# Substitutions in a minibinder against heme oxygenase

The target is heme oxygenase from Aurantimonadaceae.

Target sequence: MNETAAFTTKTISPERQGRIPDDLRTYLRAHTAESHGRLDRRFEAIESRPSLADYHRFILMNLVAYRALSSFFEAPARGRAALSVAIEGNRARLERDASGMDLACAGETAFALDPFGPPETVGLAYVLDGSKLGARFIHRRLEKAGLFAHGQGAAQRYLAGAFVGDEPLAAAAGEPLADGEAPKQRALQAALATFGLFERSLDIAERAHERTMPAR

Starting binder sequence: MSEEELDKLEEKVEDVLKKIKKMSDDEIVDAVSDILEELDVSEDDFEAIEEAVSDSLEKLPREKAIEVIKFQLDYIWYWIQRKKGEDEEE

All structures and effects described here were computed, and none was measured in an experiment.

## A48K and I49V

Ala48 and Ile49, in binder helix 3, both rested against target Phe137. Changing them to lysine and valine was predicted to destabilize the complex severely. Val49 still reached Phe137, but Lys48 lay against target Arg140, and the salt bridges from binder Glu51 and Asp55 to target Arg140 and Arg136 disappeared. A positive charge among these arginines probably caused repulsion, although the smaller residue at 49 may have contributed.

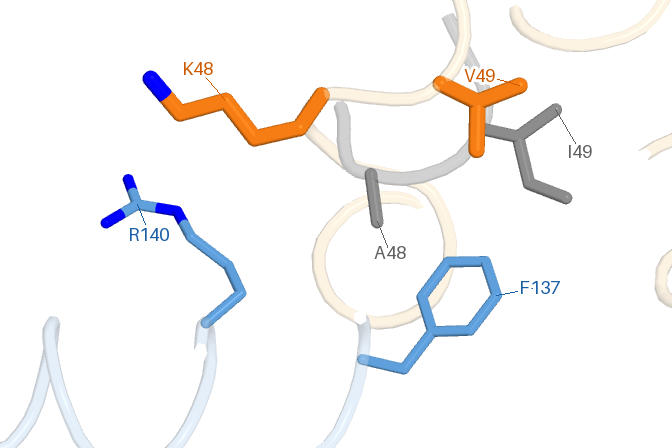
A48K and I49V near target Phe137 and Arg140, with old side chains in gray, new ones in orange and target residues in blue. These views use one predicted model apiece and draw its polar contacts as dashes; a bond that most other predictions lack is treated as absent in the text.

## K21Q and K64R

Binder Lys21, in helix 1, sat near the like-charged target Arg19, while Lys64, in helix 4, formed a salt bridge with target Glu167. Substituting glutamine and arginine left predicted binding essentially unchanged. Gln21 only grazed Arg19 and Arg64 kept the bridge, suggesting that the original repulsion mattered little.

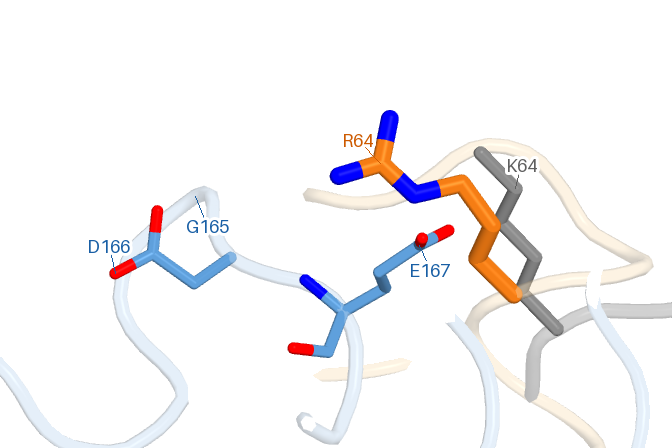
K64R beside target Gly165, Asp166 and Glu167.

## A48V

This mutant replaced only binder Ala48, whose methyl group touched target Phe137. Valine was predicted to improve binding, and the mutant became the baseline. Val48 contacted target Arg136 and Arg140 as well as Phe137, although binder Tyr78 lost its hydrogen bond to target Tyr126. The branched side chain probably filled the space between the aromatic ring and the arginines' aliphatic stems without adding charge.

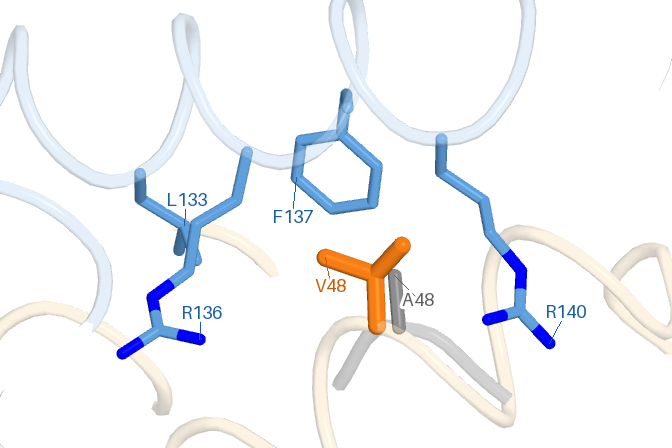
A48V among target Leu133, Arg136, Phe137 and Arg140.

## L60F

Leu60, in the binder loop before helix 4, lay against target Gly165 and Asp166. Phenylalanine made no appreciable difference to predicted stability, so leucine stayed. The ring contacted target Asp166 and Glu167 instead, and this acidic loop presumably offered little to a larger hydrophobic group.

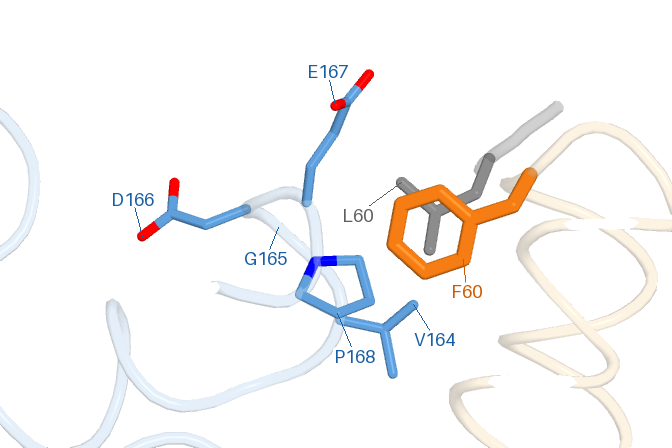
L60F along the target loop from Val164 to Pro168.

## W77D

Trp77, in binder helix 4, covered target Arg29 and Ala33. Aspartate in its place was predicted to impair binding. Asp77 formed a salt bridge with Arg29 but no longer reached Ala33. The new charge pair apparently could not compensate for the broad surface of the indole ring.

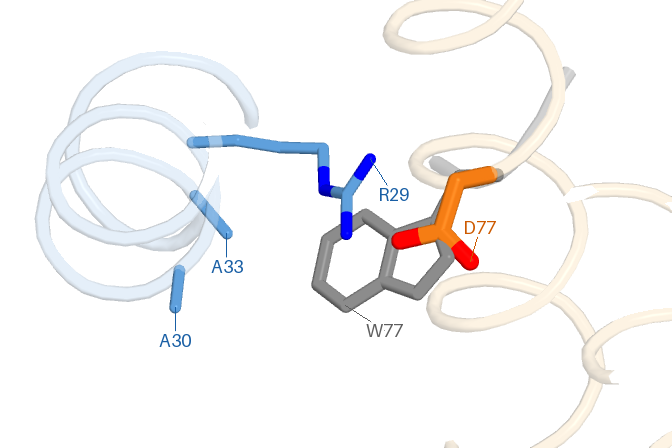
W77D facing target Arg29, Ala30 and Ala33.

## V68Y and F71H

In binder helix 4, Val68 touched target Pro168, and Phe71 sat against target Tyr126, Asp129 and Gly130. Together, tyrosine at 68 and histidine at 71 were predicted to destabilize the complex. Tyr68 remained on Pro168, whereas His71 lost Gly130, and binder Ala52 and Asp55 disengaged from target Arg136. Histidine may have been too polar, or tyrosine bulky enough to shift the binder; the pair did not separate these possibilities.

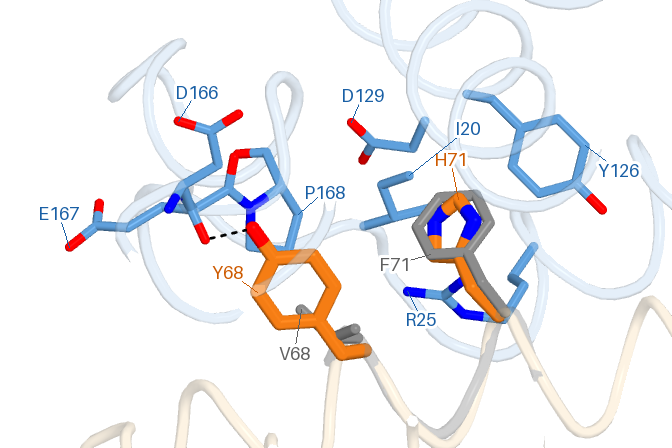
F71H and V68Y with surrounding target residues, including Tyr126, Asp129 and Pro168.

## K64A and Q72P

Binder Lys64 paired with target Glu167, and Gln72, in the middle of helix 4, contacted target Leu133. With alanine and proline at these positions, predicted binding stayed about level, and the baseline was retained. Both new residues touched the same partners, but the salt bridge was gone, suggesting that it was dispensable. Proline usually disrupts a helix, and the contacts did not explain its tolerance here.

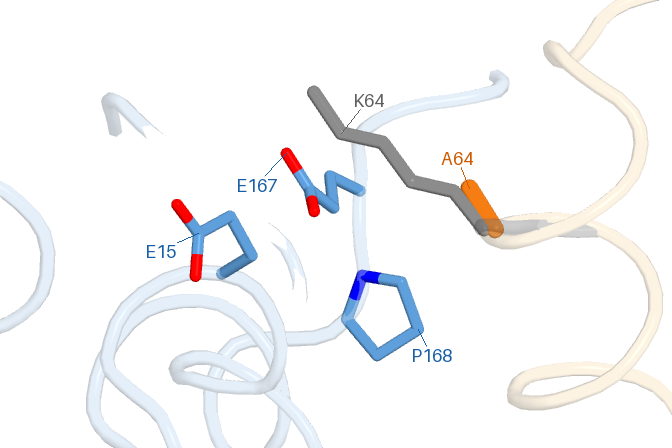
K64A near target Glu15, Glu167 and Pro168.

## E14Q

Glu14, in binder helix 1, made a salt bridge with target Arg29. Its neutral counterpart, glutamine, was predicted to impair binding. Gln14 made only marginal contact with Arg29. Because the two side chains are similar in size, the missing charge was the likely cause.

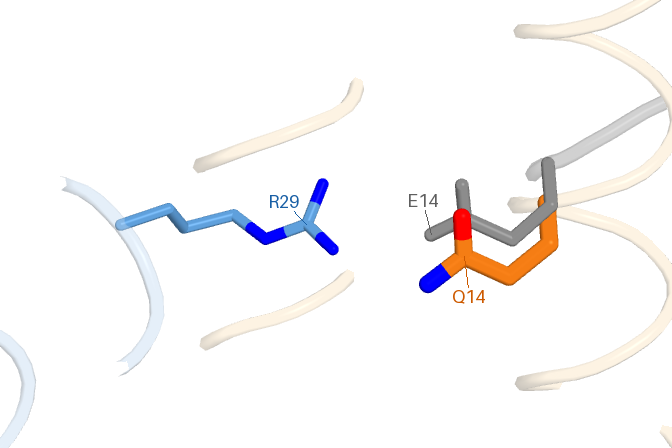
E14Q opposite target Arg29.

## D45Q

Asp45, in binder helix 3, touched target Phe137 and paired with target Arg141. The predicted effect of glutamine was negligible, and the substitution was not kept. Gln45 lost the bridge and only brushed Phe137, but binder Asp44 picked up a salt bridge to Arg141, which may have compensated.

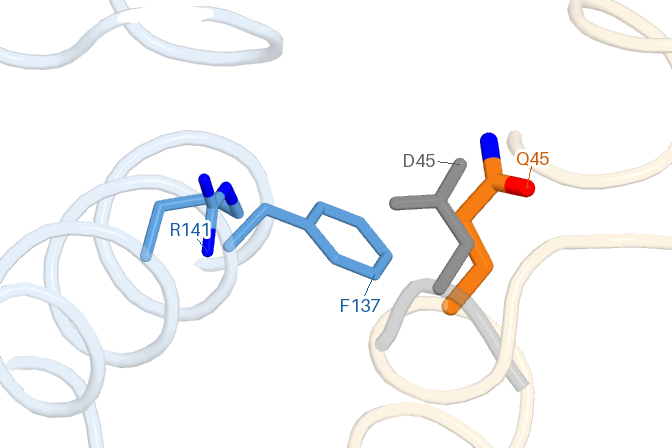
D45Q beside target Phe137 and Arg141.

## E14Y and D44N

Binder Glu14 paired with target Arg29, and Asp44, in helix 3, with target Arg140 and Lys144. Introducing tyrosine and asparagine was predicted to impair binding greatly. Tyr14 scarcely reached Arg29, while Asn44 touched target Arg140, Arg141 and Lys144 without any salt bridge. Removing negative charge from two separate basic patches probably explained the result, though the share due to each was unresolved.

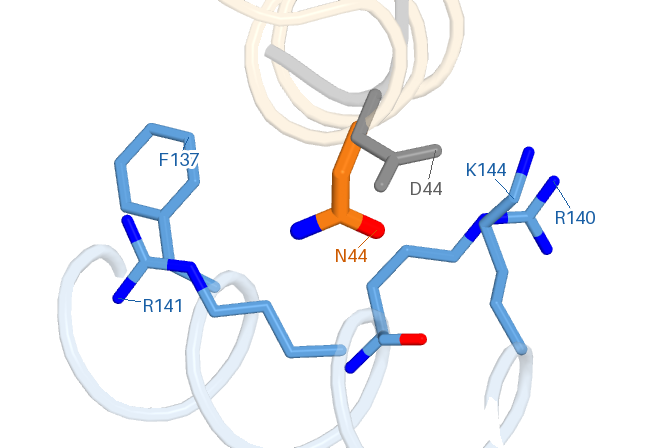
D44N near target Phe137, Arg140, Arg141 and Lys144.

## D74Q

Asp74, in binder helix 4, formed salt bridges with both target Arg25 and Arg29. Glutamine here was predicted to destabilize the complex drastically. The mutant could not be placed reliably on the target, so its contacts were unknown. The baseline structure suggested that a carboxylate between the two arginines anchored this helix, a job that a longer, neutral amide could not do.

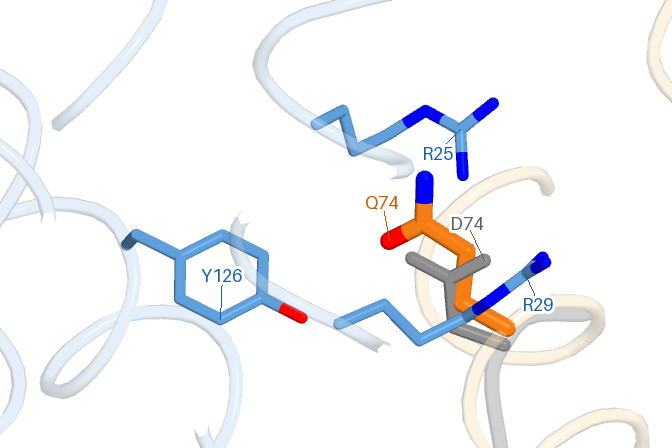
D74Q laid onto the earlier design's pose, with target Arg25, Arg29 and Tyr126.

## E47D and D74N

Binder Glu47, in helix 3, paired with target Arg140, and binder Asp74 with target Arg25 and Arg29. This mutant shortened the first to aspartate and neutralized the second to asparagine. A large loss of binding was predicted, again with no trustworthy binding mode. Asparagine nearly matches aspartate in shape, so the result, taken with D74Q, pointed to a need for charge at 74, although E47D may have added to the loss.

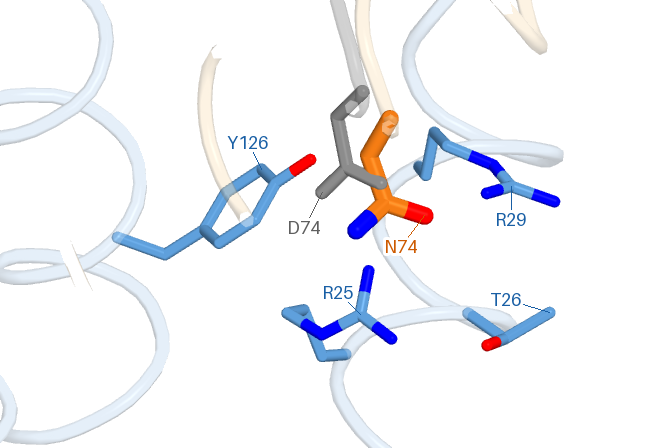
D74N laid onto the earlier design's pose, with target Arg25, Thr26, Arg29 and Tyr126.

## V48Y

Binder Val48 nestled among target Arg136, Phe137 and Arg140. Enlarging it to tyrosine was predicted to destabilize the complex. Tyr48 kept those partners and added a hydrogen bond to Arg136, but binder Ala52 lost its contact with that arginine and Asp55 its salt bridge. The site seemed to have room for more than alanine, but not for a ring that displaced neighboring interactions.

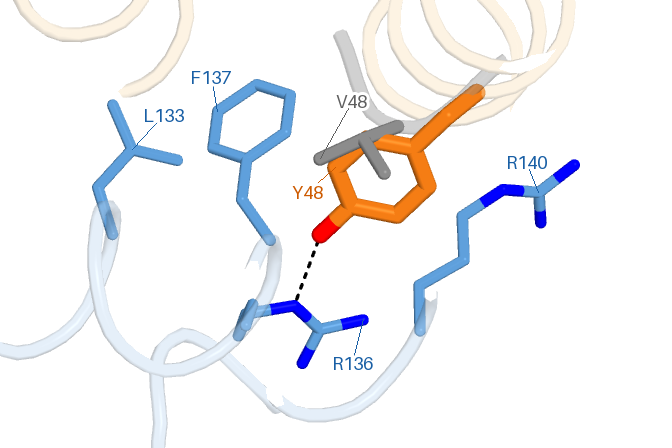
V48Y among target Leu133, Arg136, Phe137 and Arg140.

## D44W and W77Y

Binder Asp44 made salt bridges with target Arg140 and Lys144, while Trp77 lay over target Arg29 and Ala33. Tryptophan at 44 combined with tyrosine at 77 was predicted to impair binding sharply. Trp44 touched target Arg141 and Lys144 but could not pair with their charges, and Tyr77 contacted target Arg29 and Ala30 while missing Ala33. Binder Ala52 and Asp55 also let go of target Arg136. Lost charge and a smaller ring were both plausible causes, consistent with the earlier mutants at these positions.

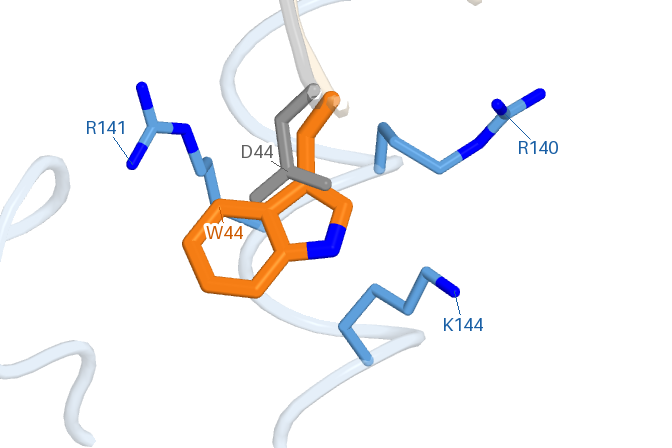
D44W beside target Arg140, Arg141 and Lys144.

## E67Q

Glu67, in binder helix 4, leaned against target Arg19 without a salt bridge. Predicted stability hardly moved with glutamine, so the baseline stood. Gln67 kept that contact, and binder Lys59 gained a hydrogen bond to the backbone of target Phe163. The charge at 67 apparently contributed little.

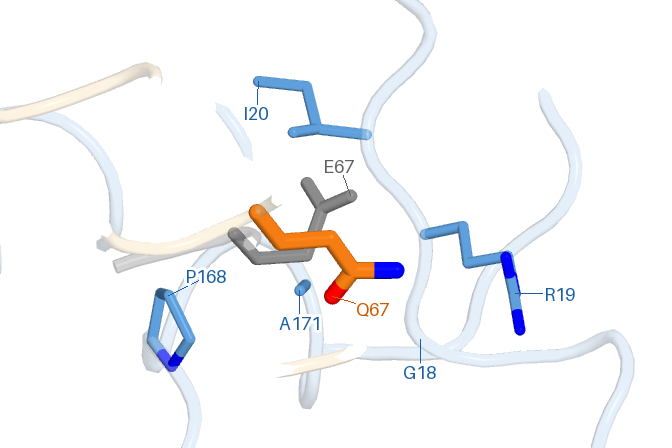
E67Q near target Gly18, Arg19, Ile20, Pro168 and Ala171.

## K59Q and E67L

Lys59, at the end of binder helix 3, only skimmed target Phe163, and binder Glu67 touched target Arg19. Glutamine at 59 with leucine at 67 was predicted to stabilize the complex, and both substitutions entered the baseline. Gln59 lay against target Gly165 and hydrogen-bonded to its backbone, while Leu67 contacted target Pro168 and Ala171. Binder Phe71 also gained contact with target Arg25. Leucine plausibly suited a nonpolar patch that glutamate and glutamine had not engaged, but the gain could not be assigned to either substitution alone.

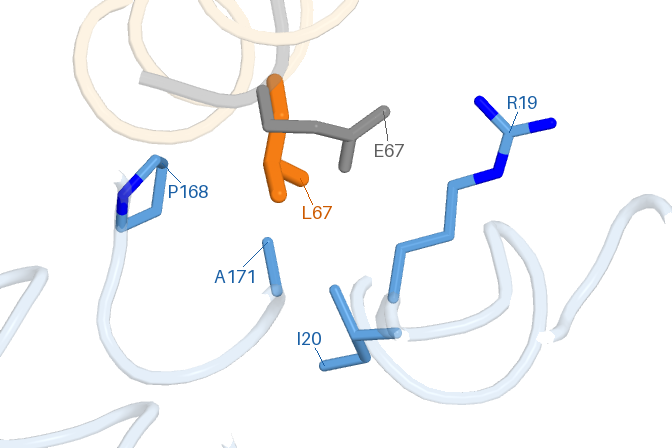
E67L with target Arg19, Ile20, Pro168 and Ala171.

## E63D

Glu63, in binder helix 4, formed a salt bridge with target Arg19. Shortening it to aspartate had no clear effect on predicted binding, and glutamate was retained. Asp63 made no persistent target contact, while binder Lys64 gained one with target Pro168. The bridge was probably peripheral and worth little.

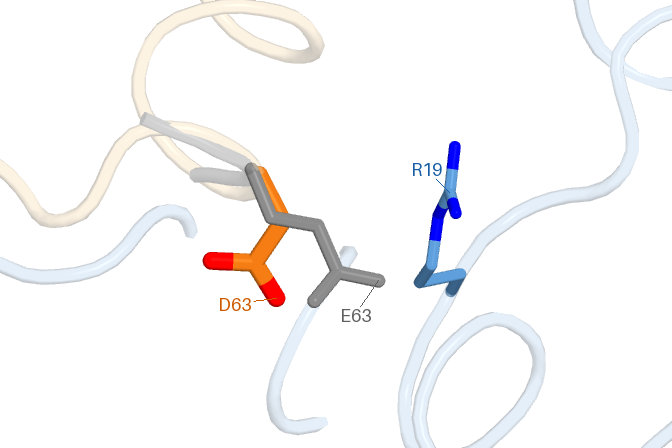
E63D opposite target Arg19.

## The final design

The best design carried A48V, K59Q and E67L. It was predicted to bind far better than the starting design, with a confidently modelled interface.

Final binder sequence: MSEEELDKLEEKVEDVLKKIKKMSDDEIVDAVSDILEELDVSEDDFEVIEEAVSDSLEQLPREKAILVIKFQLDYIWYWIQRKKGEDEEE

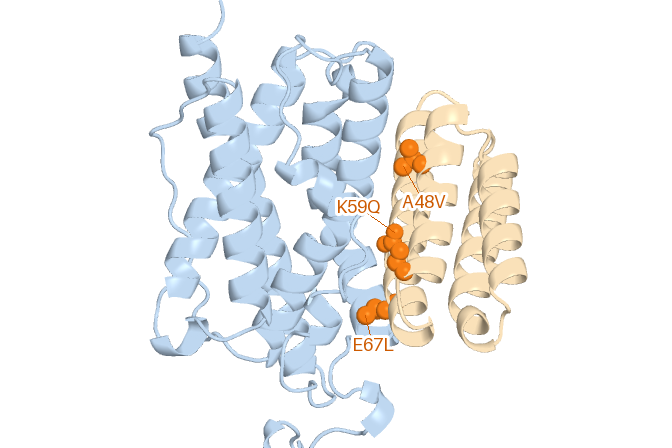
The whole final complex, with the target in pale blue, the binder in pale orange and side chains that differ from the start as orange spheres.

## What the predictions favored

The predictions favored acidic binder residues facing the target's basic patches: above all Asp74 at target Arg25 and Arg29, then Glu14 at Arg29. Binder Asp44, facing target Arg140 and Lys144, also looked valuable, although it was only changed in double mutants. The salt bridges from binder positions 45, 63 and 64 appeared expendable.

Nonpolar contacts needed the appropriate size. Valine suited binder position 48, beside target Phe137, and tryptophan suited 77, over target Arg29 and Ala33. Gln59 and Leu67 were favored as a pair, offering a hydrogen bond to the target Gly165 backbone and a hydrophobic side chain for target Pro168 and Ala171. Binder Val68 and Phe71 were better kept than replaced together. Binder Tyr75, Tyr78 and Trp79 contacted the surface spanning target His36 and Phe137, but were never varied.

The changes to avoid were neutralizing binder position 74 or 14, trading the ring at 77 for a small acid, and putting a bulky or, probably, a positive side chain at 48. Several mutants predicted to impair binding also lost the bridge from binder Asp55 to target Arg136, making it a contact worth preserving.